Side-chain replacements in a minibinder against a UspA family protein

The binder covers a surface made of helices, a β-strand and neighbouring loops on its target, a UspA family nucleotide-binding protein from Halobacteria. All structures and binding effects described here are computed, not measured.

Target sequence: MYNVLMPIDSDEERAMGQARAVSELPDARDQITVTLLHVFDDESVAENTSPTQITAGRNVQEWFRGRGIAVETMSTSGDPASEILDAASRIGADQIVLGGRKRSPLGSLLFGSVSQAVTLDAAIPVTITGGLKQRSQPTHRCPSCGEEYYDDPGTEIATCRSCGGSKVEPVDA

Starting binder: SLKDILENFLVDNAGEKEPKNYEFTLVDEDTGEELSALLSARMVVRFVKKVMRIAPGKYYTITVLKR

Structure prediction before any mutation:
């Protein structure tokens, strides 16, 4: 049995990106159990609320069930990094899958303090999902500084993440 | 390539004074390219941030083991 810890928040796209990453784990790990974790602000809420009562959690549970992947739930409260690490220890997690997408369809990951702490301290593989795992070649390039992007070809990228330039241009084949 | 990025990063951070006692492995899940190096905690954070800025649409699996 391969135990995956999947911490989620309310962002539905981020949670689905995490779920897709879990489903792509190698067939050598053909008996996967996913523990969905949500770290609530309030202990009382955590004691009375399952992660699957959050729309994002419900969506990924249904997605996993459709693929025959076993799902368990865990609700905690406190410092997210500490709670994620404690949960991983408690369930004997073999891998942690974190979400990384922010506010952009570009799939940009913010490697924030929670992800940093978990990555440095977990001592097990930590997967950070980028939102869009679709291309091995760039889809867009900034005309000003040459920054390359790996996104949906039809997506408009208004501002370059590197130089702040306007309108990152699609790359023709 | 990620390998070229790591090589340049190591040169740029050759002056790092914190102990490089973290065994760092990163896998680009799109291409299967794997990197490994001994890094300080600070270098791990900086390098992951750099990679995510350059190629944000990819999944990365990172394993860090402290010596």
């Amino acid at each position: 049995m391969y135990n995956v810890l999947m911490p989620i928040d309310s962002d539905e796209e981020r949670a689905m990106g995490q779920a897709r990453a879990v489903s792509e784990l190698p067939d050598a790990r053909d008996q996967i159990t996913v523990t969905l974790l949500h770290v609530f602000d309030d202990e009382s809420v955590a004691e009375n609320t399952s992660p699957t009562q959050i729309t994002a959690g419900r969506n990924v549970q249904e997605w996993f069930r459709g693929r025959g992947i076993a799902v368990e739930t865990m609700s905690t409260s406190g410092d997210p990094a500490s709670e994620i690490l404690d949960a991983a220890s408690r369930i004997g997690a073999d891998q942690i899958v974190l979400g990384g997408r922010k506010r952009s369809p570009l799939g940009s990951l913010l490697f924030g303090s929670v992800s940093q702490a978990v990555t440095l301290d977990a001592a097990i593989p930590v997967t950070i999902t980028g939102g869009l795992k679709q291309r091995s070649q760039p889809t867009h390039r900034c005309p000003s500084c040459g920054e390359e992007y790996y996104d949906d070809p039809g997506t408009e990228i208004a501002t370059c993440r590197s130089c702040g330039g306007s309108k990152v241009e699609p790359v023709d084949a | 390539s990620l390998k070229d990025i790591l090589e340049n990063f190591l040169v740029d951070n050759a002056g790092e004074k914190e102990p490089k006692n973290y065994e760092f492995t990163l896998v680009d899940e799109d291409t299967g390219e794997e990197l490994s190096a001994l890094l300080s905690a600070r270098m791990v954070v900086r390098f992951v941030k750099k990679v995510m800025r350059i190629a944000p649409g990819k999944y990365y699996t990172i394993t860090v083991l402290k010596r």

At the start, the binder's second helix rests on target F111, Q116 and L120, while its third strand pairs with the target backbone at V126 and I128. Each variant is compared with its parent, the best design so far.

What does R53F, in the binder's second helix, do?

Prediction: The replacement is neutral, and the parent stays. Neither arginine nor phenylalanine keeps a target contact. The binder shifts, gaining hydrogen bonds from its Y22 and Y60 to the backbone of target L120 and G130, but losing packing against target I128, A21 and T129.

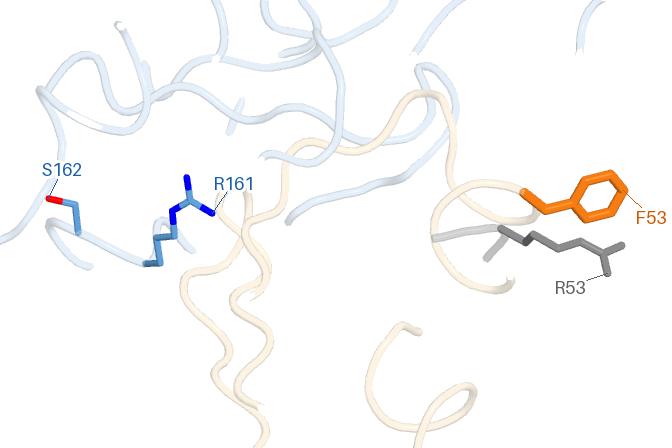
R53F near target R161 and S162, with the old side chain gray, the new one orange and target residues blue. Each close-up shows one of several predicted models, with close polar atoms joined by dashes; the discussion ignores those that don't recur across predictions.

How does A41L, in the same helix, fare?

Prediction: It is far inferior by the score and is dropped. Alanine touches target L120, and leucine also reaches T119. However, the binder moves, its V44 leaving target L120 and its V48 and K49 leaving target F111. The larger side chain probably props the helix away from the surface.

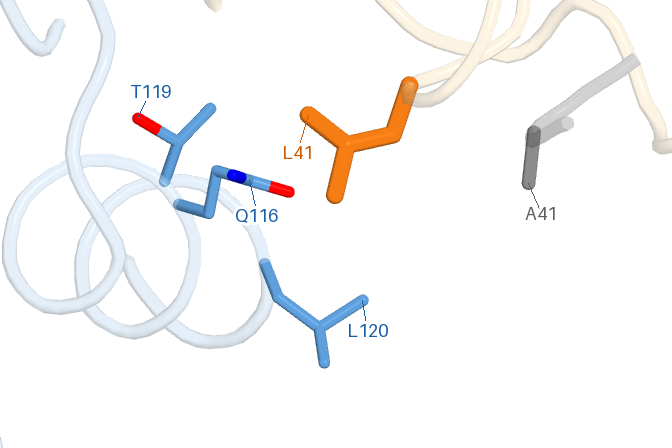
A41L beside target Q116, T119 and L120.

What follows from M52Q, farther along this helix?

Prediction: Affinity is expected to be about unchanged, so methionine stays. Methionine lies against target F111 and I128. In a shifted pose, glutamine instead meets target L109 and L110 and hydrogen-bonds to the S108 backbone, apparently an even trade.

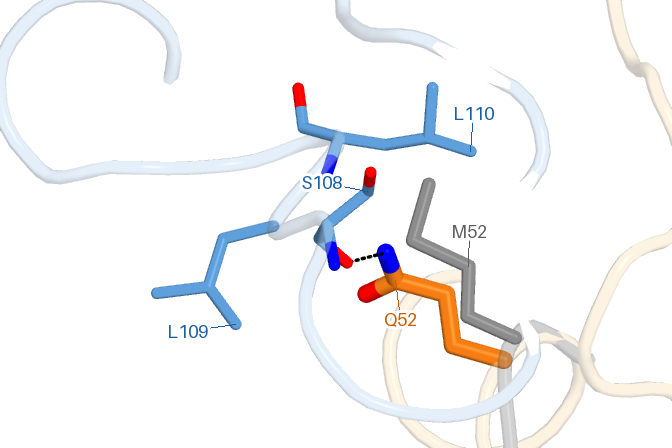
M52Q with target S108, L109 and L110, the parent overlaid on the new pose.

What happens when V48T puts a hydroxyl on the second helix?

Prediction: The replacement is beneficial, and this variant becomes the parent. Threonine, similar in shape to valine, keeps the contact with target F111. The pose shifts, adding hydrogen bonds from binder Y22 and Y60 and bringing binder E29 near the like-charged target E24. Those bonds also appear in the neutral variants, so the contacts do not readily explain the gain.

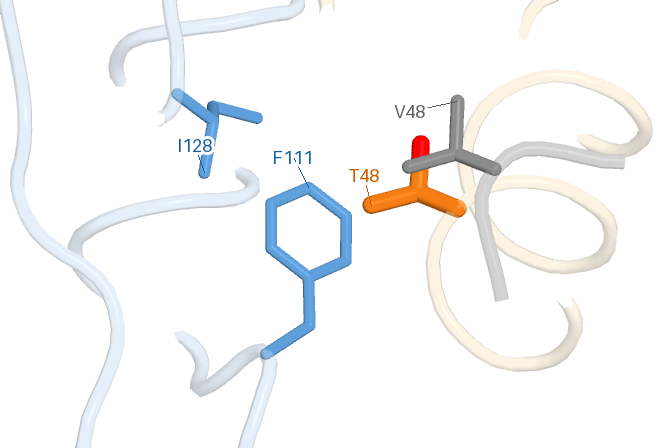
V48T beside target F111 and I128.

What is the effect of Y59E, in the loop before the binder's third strand?

Prediction: A large loss, so tyrosine stays. It only grazes target G130 in the parent, yet the variant has no reliable bound pose. A new negative charge near target D151 may be unfavourable, though no modelled contact establishes this.

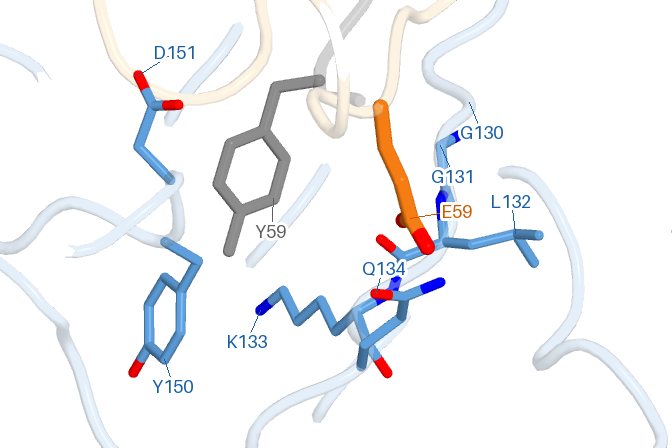
Y59E overlaid on the parent's pose, near target G130, L132, K133 and D151.

How does D30W, in another binder loop, compare?

Prediction: It is strongly deleterious and is discarded. Aspartate sits near the like-charged target D151, so removing its charge might seem helpful, but the tryptophan variant cannot be placed with confidence. Its bulk may not fit, or the loop may depend on aspartate for its shape.

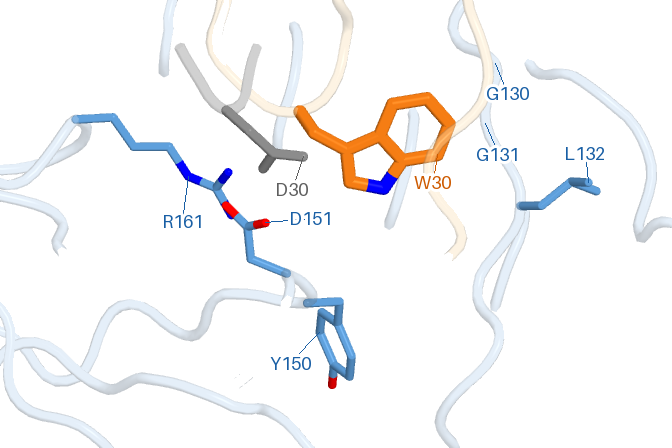
D30W overlaid on the parent's pose, near target Y150, D151 and R161.

What if A55Y at the second helix's end, P56Y in the following loop and I62K in the third strand come together?

Prediction: The combination is severely damaging, and the parent stands. In the parent, A55 has no lasting contact, P56 brushes target L132 and Q134, and I62 pairs with the backbone of target I128. The variant has no dependable pose. Lysine could disturb the paired strand, but its effect is not isolated.

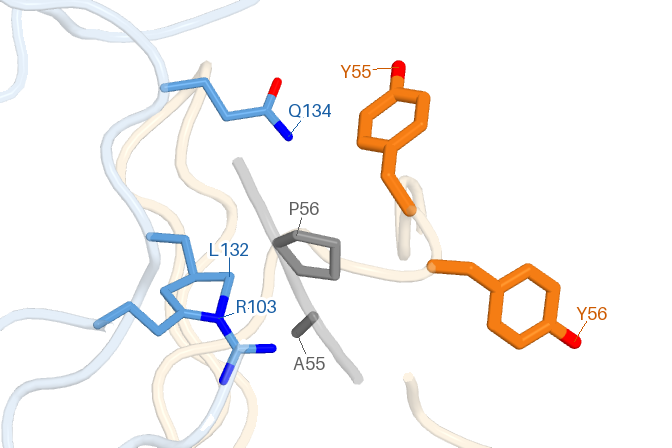
A55Y and P56Y overlaid on the parent's pose, near target R103, L132 and Q134.

What results from combining R53H in the second helix, Y59M in the loop and K66F in the third strand?

Prediction: Computed affinity is much lower, and none is kept. Binder R53 has no stable contact, Y59 skims target G130, and K66 skims target L120 and A122. These slight contacts do not explain why the variant lacks a trustworthy pose.

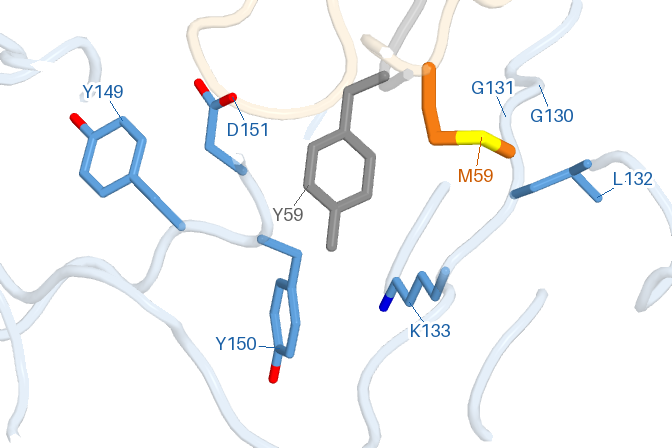
Y59M overlaid on the parent's pose, near target G130, L132 and Y150.

How does the third strand respond to V64Y?

Prediction: The variant is inferior by the score, so valine remains. Both residues touch target T119 and pair with the V126 backbone. Tyrosine also reaches target I128, but binder A41 loses target L120, suggesting that the ring crowds the neighbouring helix.

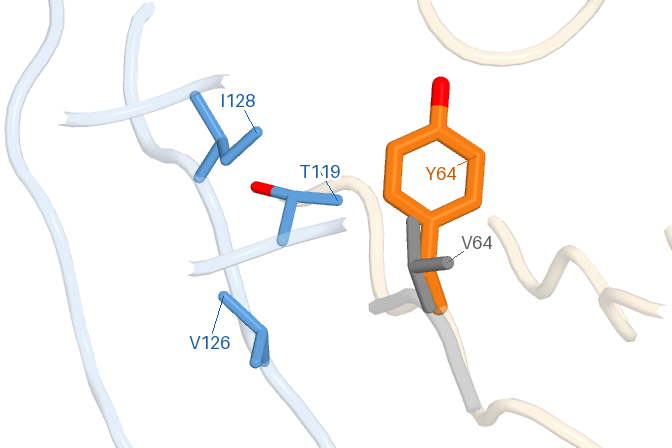
V64Y with target T119, V126 and I128.

What does the loop replacement P56Y do alone?

Prediction: It is advantageous and joins the parent. Where proline hardly reaches the target, tyrosine lies against target R103 and L109 and hydrogen-bonds to the R103 backbone. Binder Y59 also gains packing and a hydrogen bond with target E24. A long, hydroxyl-tipped aromatic seems to suit this target loop, and the earlier triple's loss probably involves A55Y or I62K.

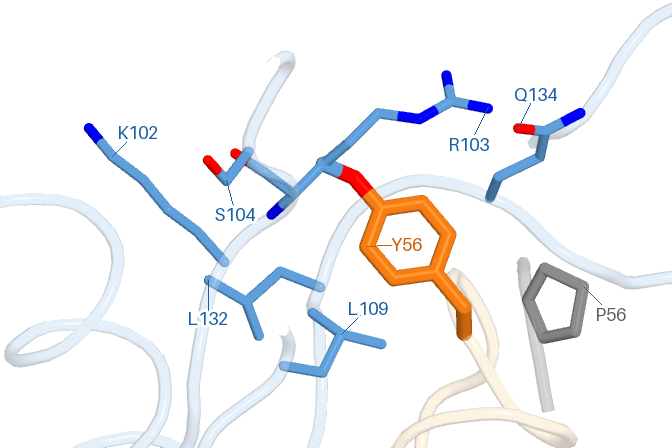
P56Y among target K102, R103, S104 and L109.

What comes of L6F in the first helix, E29R in a loop and F47L in the second helix?

Prediction: Modelled affinity is higher, and all three are carried forward. Binder positions 6 and 47 make no persistent target contact before or after. Arginine at 29 turns a like-charge pairing with target E24 into a salt bridge and touches target A21. This charge reversal is the likeliest cause, although no variant isolates it.

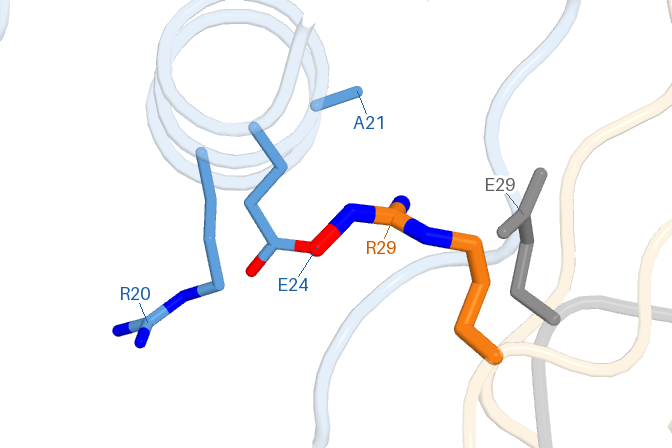
E29R with target R20, A21 and E24.

How does the second helix fare with T48W, K49N and M52E?

Prediction: The set is deleterious and is not adopted. All three parent residues touch target F111. Tryptophan keeps that contact and adds target S115, T119 and I128, while asparagine hydrogen-bonds to the F111 backbone. Glutamate trades methionine's packing on target G100, R101 and F111, and its backbone hydrogen bond, for a salt bridge with R101. Binder Y56 also loses target R101. The new contacts apparently fail to repay the lost ones.

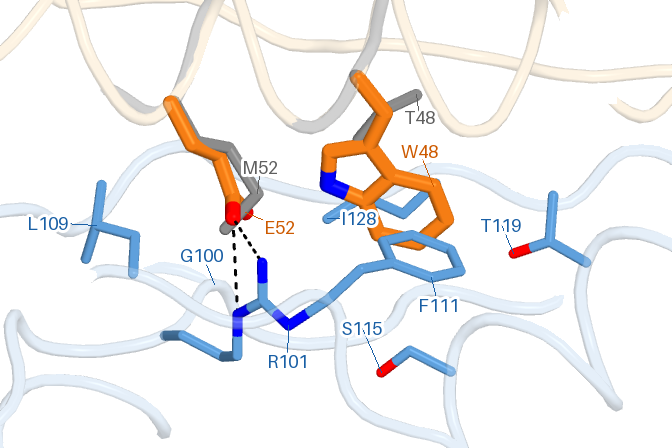
T48W and M52E near target R101, F111 and I128, the parent overlaid on the new pose.

What about V44F and T48K in that helix, with K66F in the third strand?

Prediction: This is a large loss, and the parent is retained. Binder V44 and T48 rest on target L120 and F111, while K66 is peripheral. No credible pose emerges for the variant. Added bulk and charge on a hydrophobic face are plausible causes, but cannot be separated.

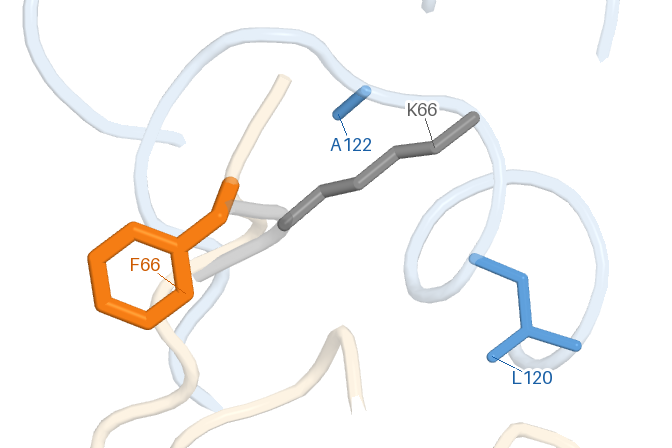
K66F overlaid on the parent's pose, near target L120 and A122.

What does M52F do in the second helix?

Prediction: It is tolerated without a gain, so the parent is unchanged. Phenylalanine keeps target G100 and F111 and adds L110 and I128, but gives up R101. As with glutamine, different contacts seem to serve about equally well here.

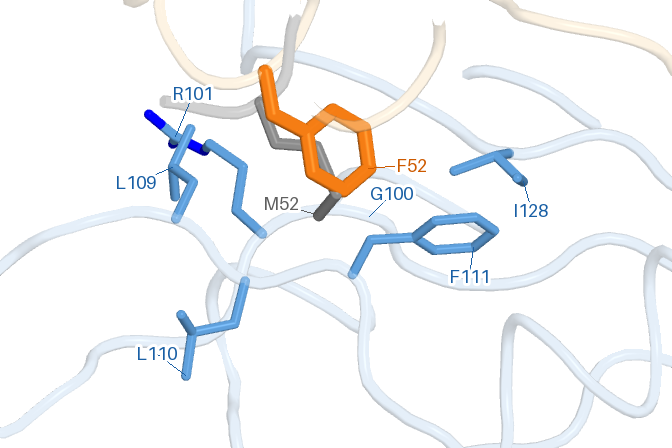
M52F among target G100, R101, L110, F111 and I128.

How do V45A in the second helix and I62R and L65G in the third strand act together?

Prediction: They are highly damaging and are left behind. In the parent, V45 touches target F111 and Q116, I62 pairs with target I128, and L65 covers target I124 and P125. The variant's placement is uncertain. Trimming hydrophobic side chains and charging the strand could each contribute.

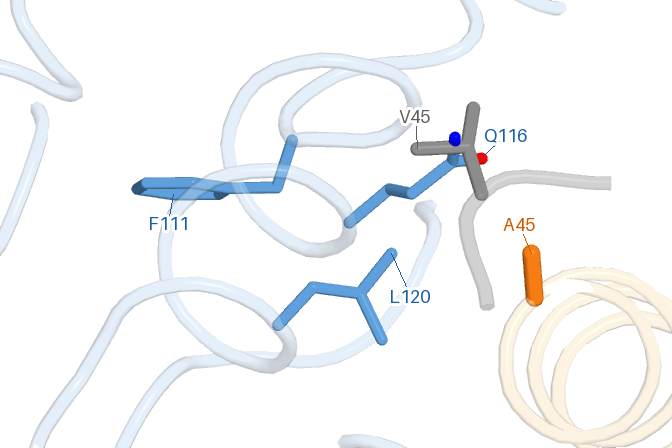
V45A near target F111, Q116 and L120.

What is the outcome of S1L at the binder's N-terminus, T48W in the second helix and T61M in the third strand?

Prediction: Expected affinity is far lower, and the parent stays. Position 1 remains free of steady contacts. Tryptophan exchanges target F111 for S115, Q116 and I128, while methionine keeps target T127 but loses T129. Both variants containing T48W lose ground, which hints at excess bulk without proving it.

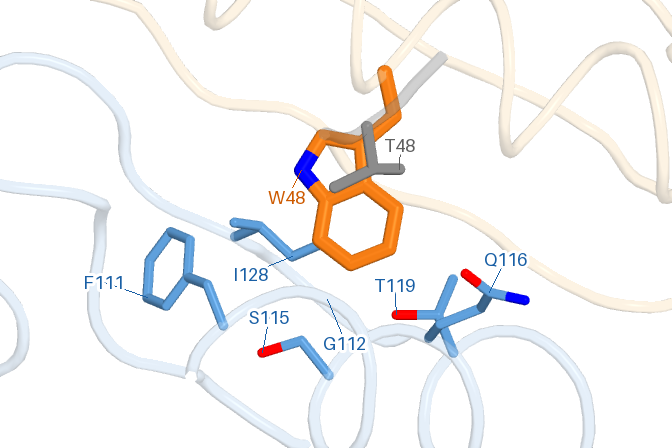
T48W among target F111, S115, Q116 and I128.

The best design overall carries L6F, E29R, F47L, V48T and P56Y, and is far superior to the start by the score, with a confidently modelled interface.

Its sequence: SLKDIFENFLVDNAGEKEPKNYEFTLVDRDTGEELSALLSARMVVRLTKKVMRIAYGKYYTITVLKR

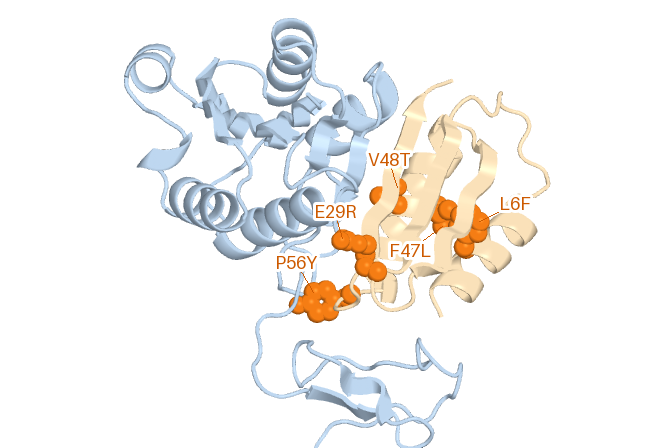
The whole final complex, with the target pale blue, the binder pale orange and side chains that differ from the start as orange spheres.

The predictions favor a binder helix with compact side chains at 41, 44, 45 and 48 against the hydrophobic patch around target F111 and L120, with threonine preferred to valine at 48. Binder position 52 accepts methionine, glutamine or phenylalanine. Alongside, binder Y60, I62 and V64 pair with the backbone of target G130, I128 and V126, and binder L65 covers target I124 and P125. At the edges, the models favor tyrosine at binder 56 against target R103, tyrosine retained at 59, and probably arginine at 29 opposite target E24.

They disfavor leucine at binder 41, tyrosine at 64, tryptophan at 30 and glutamate at 59. Less certainly, since the evidence comes from combinations, they also argue against large side chains at 48 and positive charge at 62.